Client: How does a small protein grip a surface made mostly of loops, where exposed backbone, polar side chains and an aspartate lie among patches of hydrocarbon? That is the problem posed by this site on the iron-binding zinc finger CDGSH type domain-containing protein of Patiria miniata.

The target is: MAVSDQAKERLCPAVSQYGPANVRDLEPGKKMKWCTCGLSKTQPWCDGAHKGTGFKSLKWIVPEKPQSVYSICMCKHTQNPPFCDATHTNLPAAVEQTQTSCPGRSDHHMRACPKLCTKCGWVPDF

The starting 63-residue minibinder is: GPFSKYENLSIEELKEKIEEYKPFLEKYGLAKQYENLKKEVKIQPENAIPLFIIMLETALERQ

This is the structural model for those sequences.
């Protein structure tokens, strides 16, 4: 077992919200697909928006004896996916800096980044 | 689950319980998450209880 084997994803997701979705009363055994890219219109869950981006949804099976409430990550930067680990509290300034200094800014042109820039998480605003 | 009893803690009770479980969280690889949780209690306390519970469940799973 490798110690500290948390290799970072090279693809940078969009932050859909700086704070979790608190999801209640999930059905035991239900398969949930967590949005990894940040683009889903049905957050925190996948709606297919990741297609063409290189991201893939994360499958999570609700436990047999589930919590009544789960804090599901919406910032997409958690180190314990799909669960919030409060990483979002340290993100806003870091995300702003990363997008401002993105080496891929030329890809932010509409035709080069149709859904998001996977180097910095920037989402077209046009 | 074994931590559902914490679902109704007041904020002051939550702060006490978080400190009580610090060694447990640190032992099972959640030291950074403990520090993040303390910050979340200050910024958006309404999120803190379900977050605390999932951290406890995660640590228990690693035990």
């Amino acid at each position: 077992m490798a110690v500290s084997d948390q290799a970072k994803e090279r693809l940078c997701p969009a932050v859909s919200q700086y704070g979790p979705a608190n999801v209640r009363d999930l059905e035991p055994g239900k398969k949930m697909k967590w949005c990894t890219c940040g683009l889903s219109k049905t957050q925190p869950w996948c709606d297919g928006a990741h297609k063409g981006t290189g991201f893939k949804s994360l499958k999570w099976i609700v436990p047999e004896k589930p919590q009544s409430v789960y804090s599901i990550c919406m910032c997409k930067h958690t180190q314990n996916p799909p669960f919030c680990d409060a990483t979002h509290t340290n993100l806003p300034a870091a995300v702003e800096q990363t997008q401002t200094s993105c080496p891929g800014r030329s890809d932010h042109h509409m035709r080069a980044c149709p859904k998001l820039c996977t180097k910095c998480g920037w989402v077209p605003d046009f | 689950g074994p931590f559902s009893k914490y679902e109704n803690l007041s904020i002051e009770e939550l702060k006490e319980k978080i400190e009580e479980y610090k060694p447990f969280l640190e032992k099972y690889g959640l030291a950074k998450q403990y520090e993040n949780l303390k910050k979340e209690v200050k910024i958006q306390p309404e999120n803190a209880i379900p977050l605390f519970i999932i951290m406890l469940e995660t640590a228990l799973e690693r035990q």

Consultant: Burying hydrocarbon is generally favorable, whereas a buried polar group needs a partner to replace the water it loses. Every structure and binding effect here comes from computation, not experiment.

Client: Would binding be expected to suffer with valine in place of Leu51 and asparagine in place of Ile54?

Consultant: No, far better binding is predicted, and this becomes the working design. Both sit on the binder's third helix. Valine keeps leucine's contacts with target Cys84 and Asp85. Isoleucine lies against target Gln67, Tyr70 and Phe83; asparagine keeps the Phe83 contact and hydrogen-bonds to Gln67 and Asn80. Pairing those amides plausibly helps, though neither substitution is tested alone.

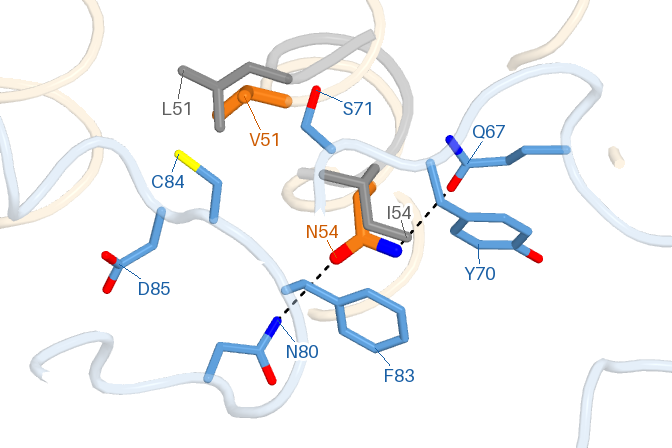
Asparagine in place of Ile54 and valine in place of Leu51, old side chains gray and new orange, with target Gln67, Asn80, Phe83 and Cys84 in blue. Each close-up shows one of several predicted models, with close polar atoms joined by dashes; the discussion ignores those that don't recur across predictions.

Client: Do asparagine in place of Ser4 and methionine in place of Lys39 weaken or strengthen the association?

Consultant: They are predicted to weaken it, so the working design stands. On the second helix, methionine retains lysine's contact with target Thr89 but loses its hydrogen bond to Asn90. Binder Asn54 also lets go of target Asn80. The loop residue Asn4 only grazes target Pro66 and Gln67, where serine has no lasting contact, apparently too little compensation.

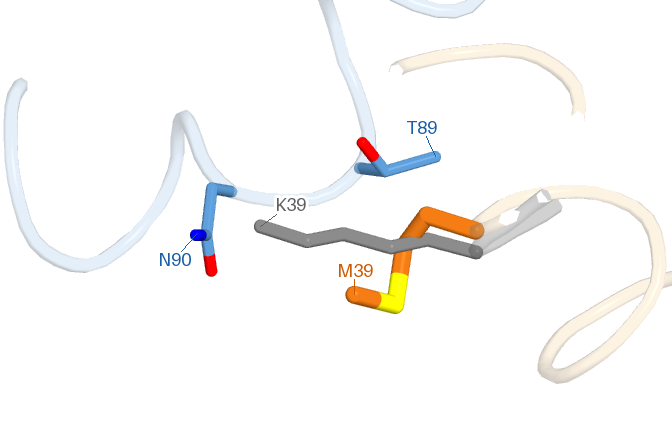
Methionine in place of Lys39, with target Thr89 and Asn90.

Client: Does that same pair, together with leucine in place of Glu40, compromise recognition?

Consultant: No, predicted recognition improves, and all three carry forward. Leucine is the only difference from the previous step, so it earns the credit in this background. It gives up glutamate's hydrogen bond to target His88 and rests against Ala86 and Thr89, whose methyl groups probably suit a hydrocarbon neighbor. Binder Gln44 now bonds to target His88 and the Tyr18 backbone, although some third-helix contacts lapse.

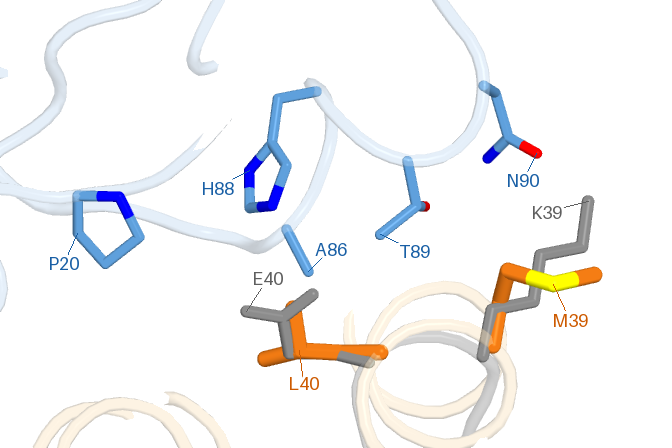
Leucine in place of Glu40 and methionine in place of Lys39, with target Ala86, His88, Thr89 and Asn90.

Client: What do aspartate in place of Gln33 and methionine in place of Asn54 do to affinity?

Consultant: They sharply reduce predicted affinity and are dropped. In the working design, Gln33 on the second helix hydrogen-bonds to target Asp85, and Asn54 touches target Phe83. The variant docks differently, with Asp33 at target Gln67, Ser68 and Val69, and Met54 at target Asn22, Arg24 and Val69. Repulsion from Asp85 could contribute, but the substitutions cannot be separated.

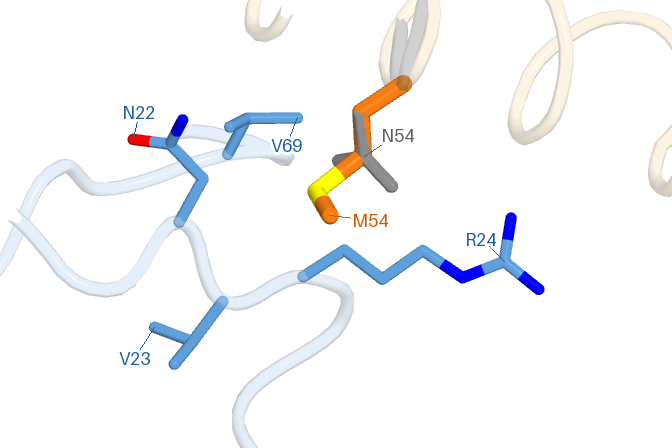
Methionine in place of Asn54, with the old binder laid onto the new pose near target Asn22, Arg24 and Val69.

Client: Is poorer binding expected with alanine in place of Leu37?

Consultant: Yes, weaker binding is predicted, so leucine stays. Either side chain only brushes target Ala86. Binder Pro50 loses contact with target Asn22, while binder Val51 regains target Asp85. These shifts do not clearly explain the loss; leucine may help hold the second helix in position.

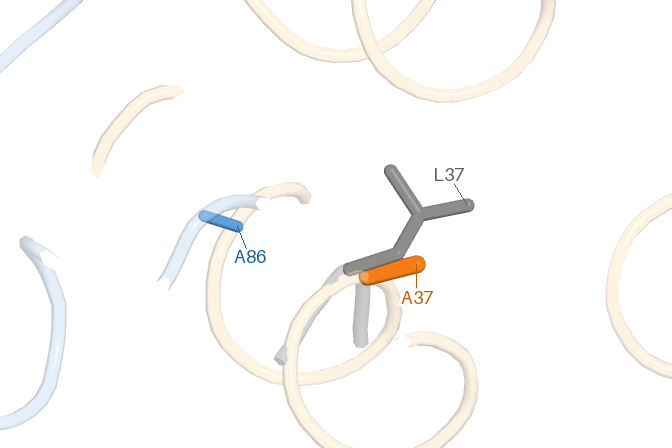
Alanine in place of Leu37, with target Ala86.

Client: Do aspartate in place of Glu7 and glutamate in place of Val51 weaken or strengthen the association?

Consultant: They greatly weaken the modelled association and are not kept. The binder's loop residue Glu7 hydrogen-bonds to target Ser68, while Val51 touches target Cys84 and bonds through its backbone to target Ser71. The variant cannot be placed reliably, so its contacts are unknown. Burying a carboxylate near target Asp85 is one possible cost.

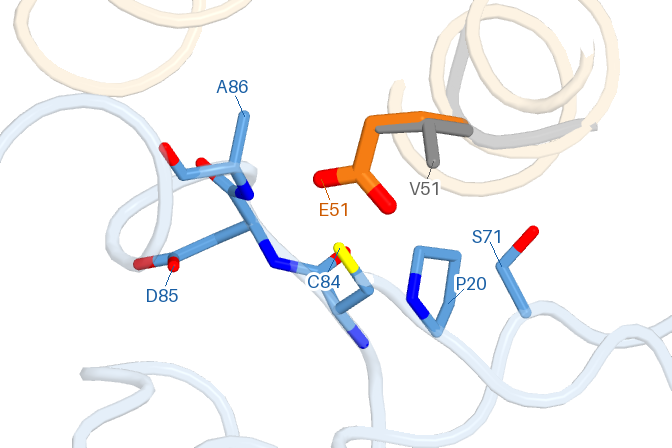
Glutamate in place of Val51, laid onto the earlier design's pose near target Ser71, Cys84 and Asp85.

Client: Is recognition compromised by tyrosine in place of Leu40, glutamine in place of Val51 and glutamine in place of Arg62?

Consultant: Yes, severely in the prediction, and none is kept. Again no trustworthy arrangement emerges. Binder Leu40 and Val51 lie against small target residues, whereas Arg62, on the third helix, hardly reaches target Asn80. Extra bulk at 40 or polarity at 51 might be responsible, but that is conjecture.

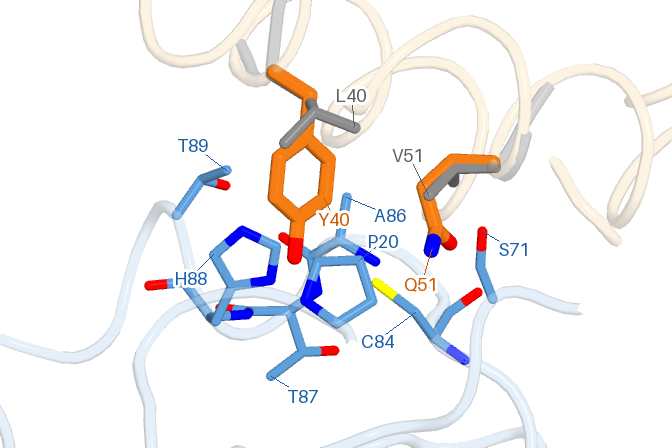
Tyrosine in place of Leu40 and glutamine in place of Val51, laid onto the earlier design's pose near target Cys84, Ala86 and Thr89.

Client: A basic question: what does glutamine in place of Met39 do to affinity?

Consultant: It leaves predicted affinity about the same, and methionine stays. Both side chains lie against target Thr89, suggesting that this contact accepts an amide as readily as a thioether. The backbone bond from binder Val51 to target Ser71 disappears without evident cost.

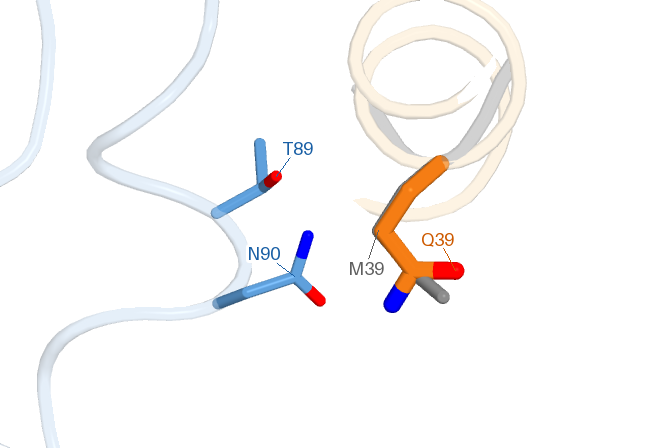
Glutamine in place of Met39, with target Thr89 and Asn90.

Client: Would binding be expected to suffer with serine in place of Asn47?

Consultant: No, better binding is predicted, and serine joins the working design. This third-helix position still touches target Pro20 and hydrogen-bonds to Asn22, and its backbone now bonds to target Ser71. The shorter side chain may allow a closer fit. Farther away, binder Gly1, Asn4 and Glu7 gain bonds to the target backbone at Lys65, Pro66 and Ser68, respectively. Other contacts lapse, so the benefit may reflect a wider resettling.

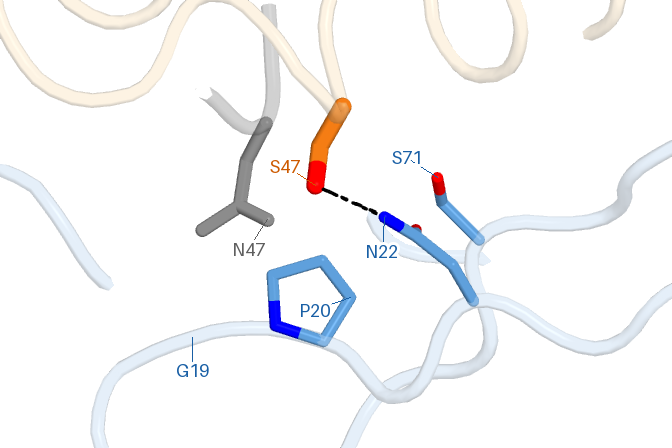
Serine in place of Asn47, with target Pro20, Asn22 and Ser71.

Client: Do arginine in place of Gln33 and valine in place of Met39 weaken or strengthen the association?

Consultant: They are expected to weaken it greatly and are discarded. The binder sits differently: position 33 leaves target Asp85 for Thr89, and position 39 leaves Thr89 for target Pro92, Ala93 and Glu96. Offering a positive charge to an aspartate thus guarantees no salt bridge, though either substitution could drive the shift.

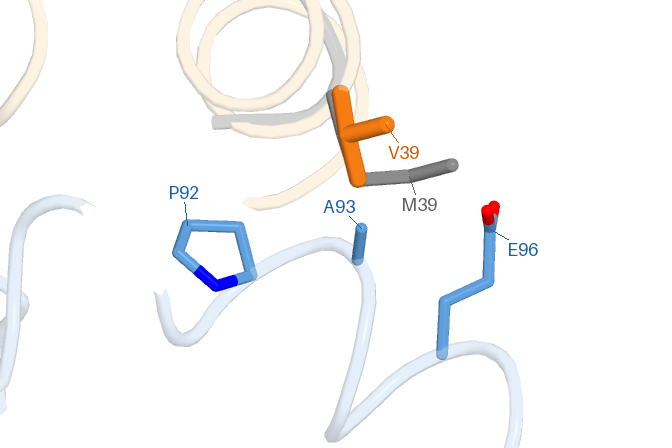
Valine in place of Met39, with the old binder laid onto the new pose near target Pro92, Ala93 and Glu96.

Client: Does arginine in place of Glu7 compromise recognition?

Consultant: Yes, predicted recognition suffers, so glutamate remains. It hydrogen-bonds to both the side chain and the backbone of target Ser68, which arginine merely skims. Binder Asn4 also loses its bond to target Pro66. This spot seems to want a hydrogen-bond acceptor, and arginine's side chain is a donor.

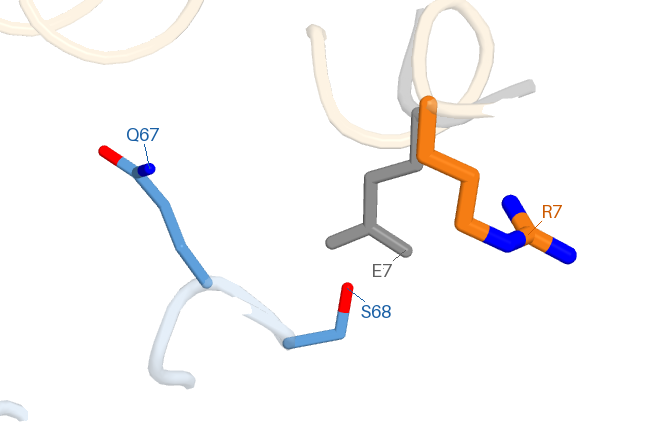
Arginine in place of Glu7, with target Gln67 and Ser68.

Client: What does asparagine in place of Gln33 do to affinity?

Consultant: It reduces computed affinity, and glutamine stays. Asparagine bonds to both the side chain and the backbone of target Asp85, but lacks glutamine's packing against that residue. Elsewhere, binder Asn36 loses its bond to target Asn90, while the backbone of binder Glu46 gains one to target Asn22. Glutamine's extra methylene probably gives better spacing and contact.

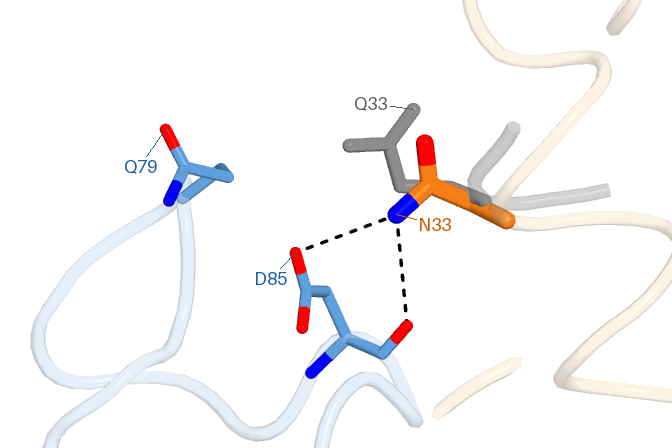
Asparagine in place of Gln33, with target Gln79 and Asp85.

Client: Is poorer binding expected with proline in place of Gln33, arginine in place of Asn36 and lysine in place of Met39?

Consultant: Yes, weaker binding is predicted, and the working design is unchanged. On the second helix, Arg36 trades asparagine's bond to target Asn90 for a salt bridge with Asp85, and Lys39 adds bonds to target Thr89 and Asn90. Pro33, however, scarcely meets Asp85. Losing glutamine's hydrogen bond, or straining the helix with proline, may outweigh the gains.

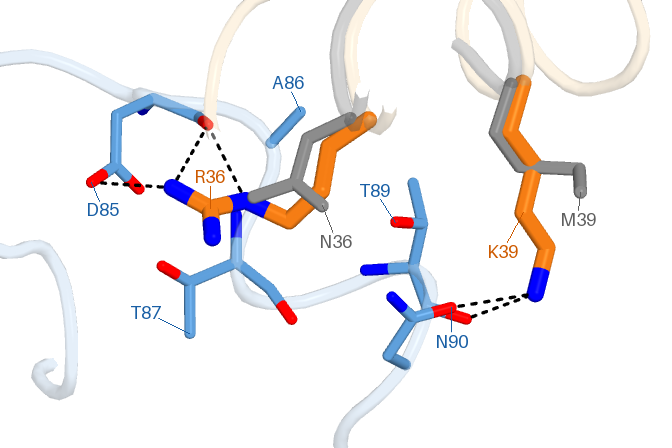
Arginine in place of Asn36 and lysine in place of Met39, with target Asp85, Thr89 and Asn90.

Client: Do threonine in place of Asn36 and lysine in place of Met55 weaken or strengthen the association?

Consultant: They greatly weaken the predicted association, and neither is kept. Threonine exchanges contacts with target Ala86 and Asn90 for a bond to the Asp85 backbone. Met55, on the binder's third helix, rests against Asp85, whereas lysine only grazes target Asn80. Binder Gln33 and Leu40 also lose hold of target Asp85 and Thr89, respectively, suggesting that the pair unsettles this whole patch.

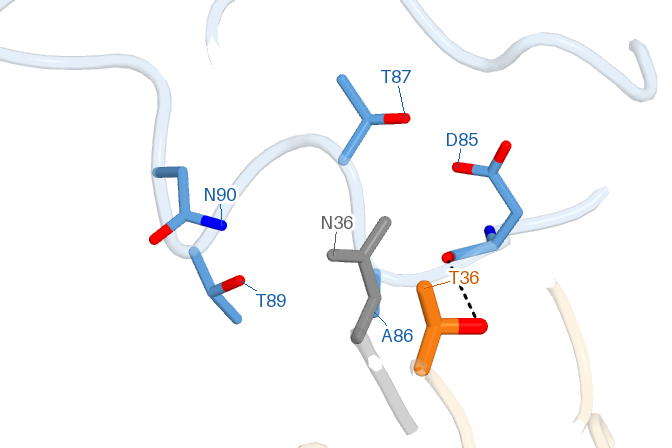
Threonine in place of Asn36, with target Asp85, Ala86 and Asn90.

Client: Does glycine in place of Asn36 compromise recognition?

Consultant: No, modelled recognition is essentially unaffected, though asparagine stays. Glycine gives up the bond to target Asn90 and makes only glancing contact with Ala86 and Thr89. Asparagine's contacts apparently add little, perhaps because water serves those polar groups about as well.

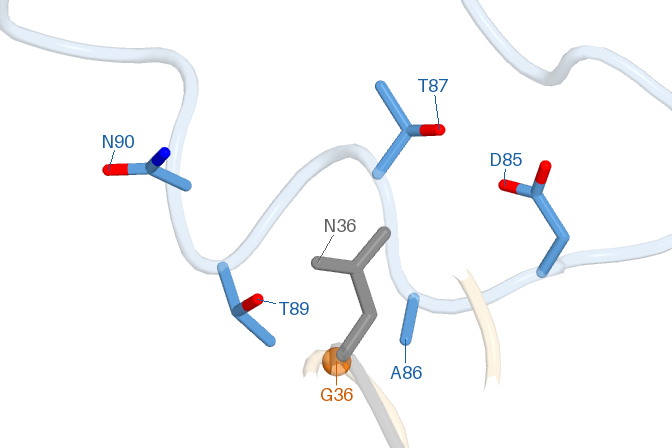
Glycine in place of Asn36, with target Ala86, Thr89 and Asn90.

Client: What do arginine in place of Asn36 and aspartate in place of Asn54 do to affinity?

Consultant: They reduce expected affinity steeply and are dropped. Arginine again forms a salt bridge with target Asp85, but binder Gln33 loses its bond there. In the working design, Asn54 bonds to target Gln67 and Asn80; aspartate keeps Gln67 and the Phe83 contact but loses Asn80. Competition for Asp85 and a charge beside an aromatic ring are both plausible costs.

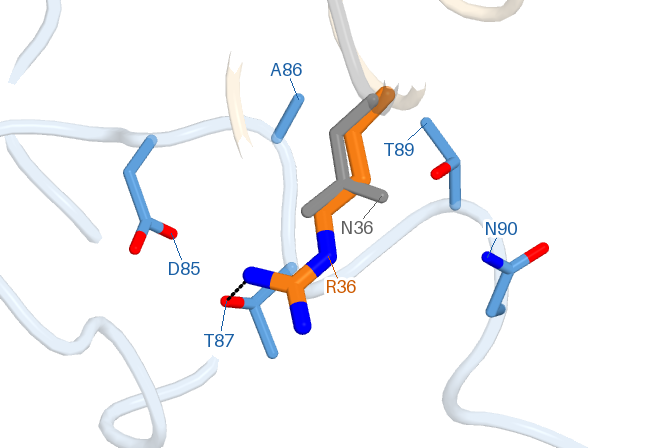
Arginine in place of Asn36, with target Asp85, Ala86 and Thr87.

Client: Would binding be expected to suffer with glutamine in place of Ile43, leucine in place of Ser47 and tyrosine in place of Ile53?

Consultant: Yes, much weaker binding is predicted, and none carries forward. On the second helix, Gln43 keeps contact with target Thr89 and adds a bond to its backbone. On the third, Tyr53 meets target Gln67 as isoleucine does. Leu47 still touches target Pro20 but loses the bonds to Asn22 and Ser71, and the binder's amino-terminal loop loses its bonds to the target backbone. That casts suspicion on leucine, although this step does not isolate it.

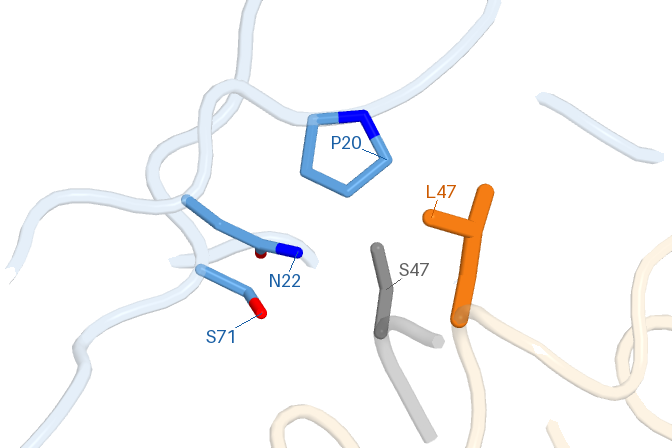
Leucine in place of Ser47, with target Pro20, Asn22 and Ser71.

Client: Which design comes out best overall?

Consultant: The one carrying Asn4, Met39, Leu40, Ser47, Val51 and Asn54. It is predicted to bind far better than the starting design, with a confidently modelled interface.

Its sequence is: GPFNKYENLSIEELKEKIEEYKPFLEKYGLAKQYENLKMLVKIQPESAIPVFINMLETALERQ

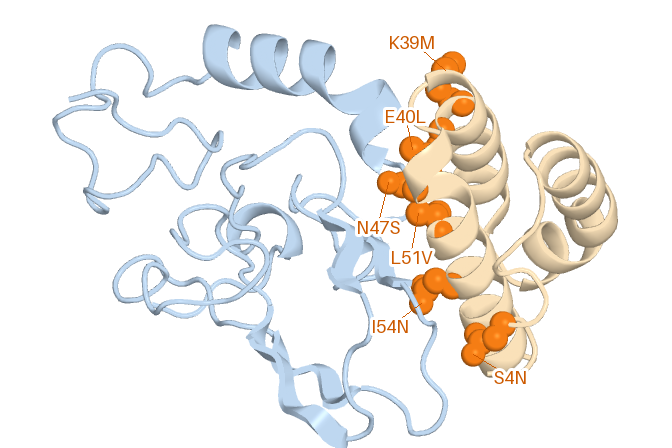
The whole final complex, target pale blue and binder pale orange, with side chains that differ from the start as orange spheres.

Client: What does this target want from a binder?

Consultant: The predictions favor neutral polar groups of suitable reach beside modest hydrophobic contacts. On the binder's second helix, that means glutamine at 33 for target Asp85, leucine at 40 for target Ala86 and Thr89, and leucine retained at 37. On the third, they favor serine at 47 for target Asn22 and Ser71, and the pairing of valine at 51, against target Cys84, with asparagine at 54, between target Gln67 and Asn80. Glutamate at 7 suits target Ser68, and methionine at 55 seems worth keeping against Asp85. There is more freedom at 36, which tolerates glycine, and at 39, which tolerates glutamine.

They disfavor shortening binder Gln33 or Leu37 and reversing the charge at 7. Long polar residues at 51, charges at 54 or 55, arginine at 36 and bulkier residues at 40 or 47 also look risky, though that evidence comes only from combined substitutions. An added hydrogen bond or salt bridge is no assurance of better predicted binding when existing contacts are lost with it.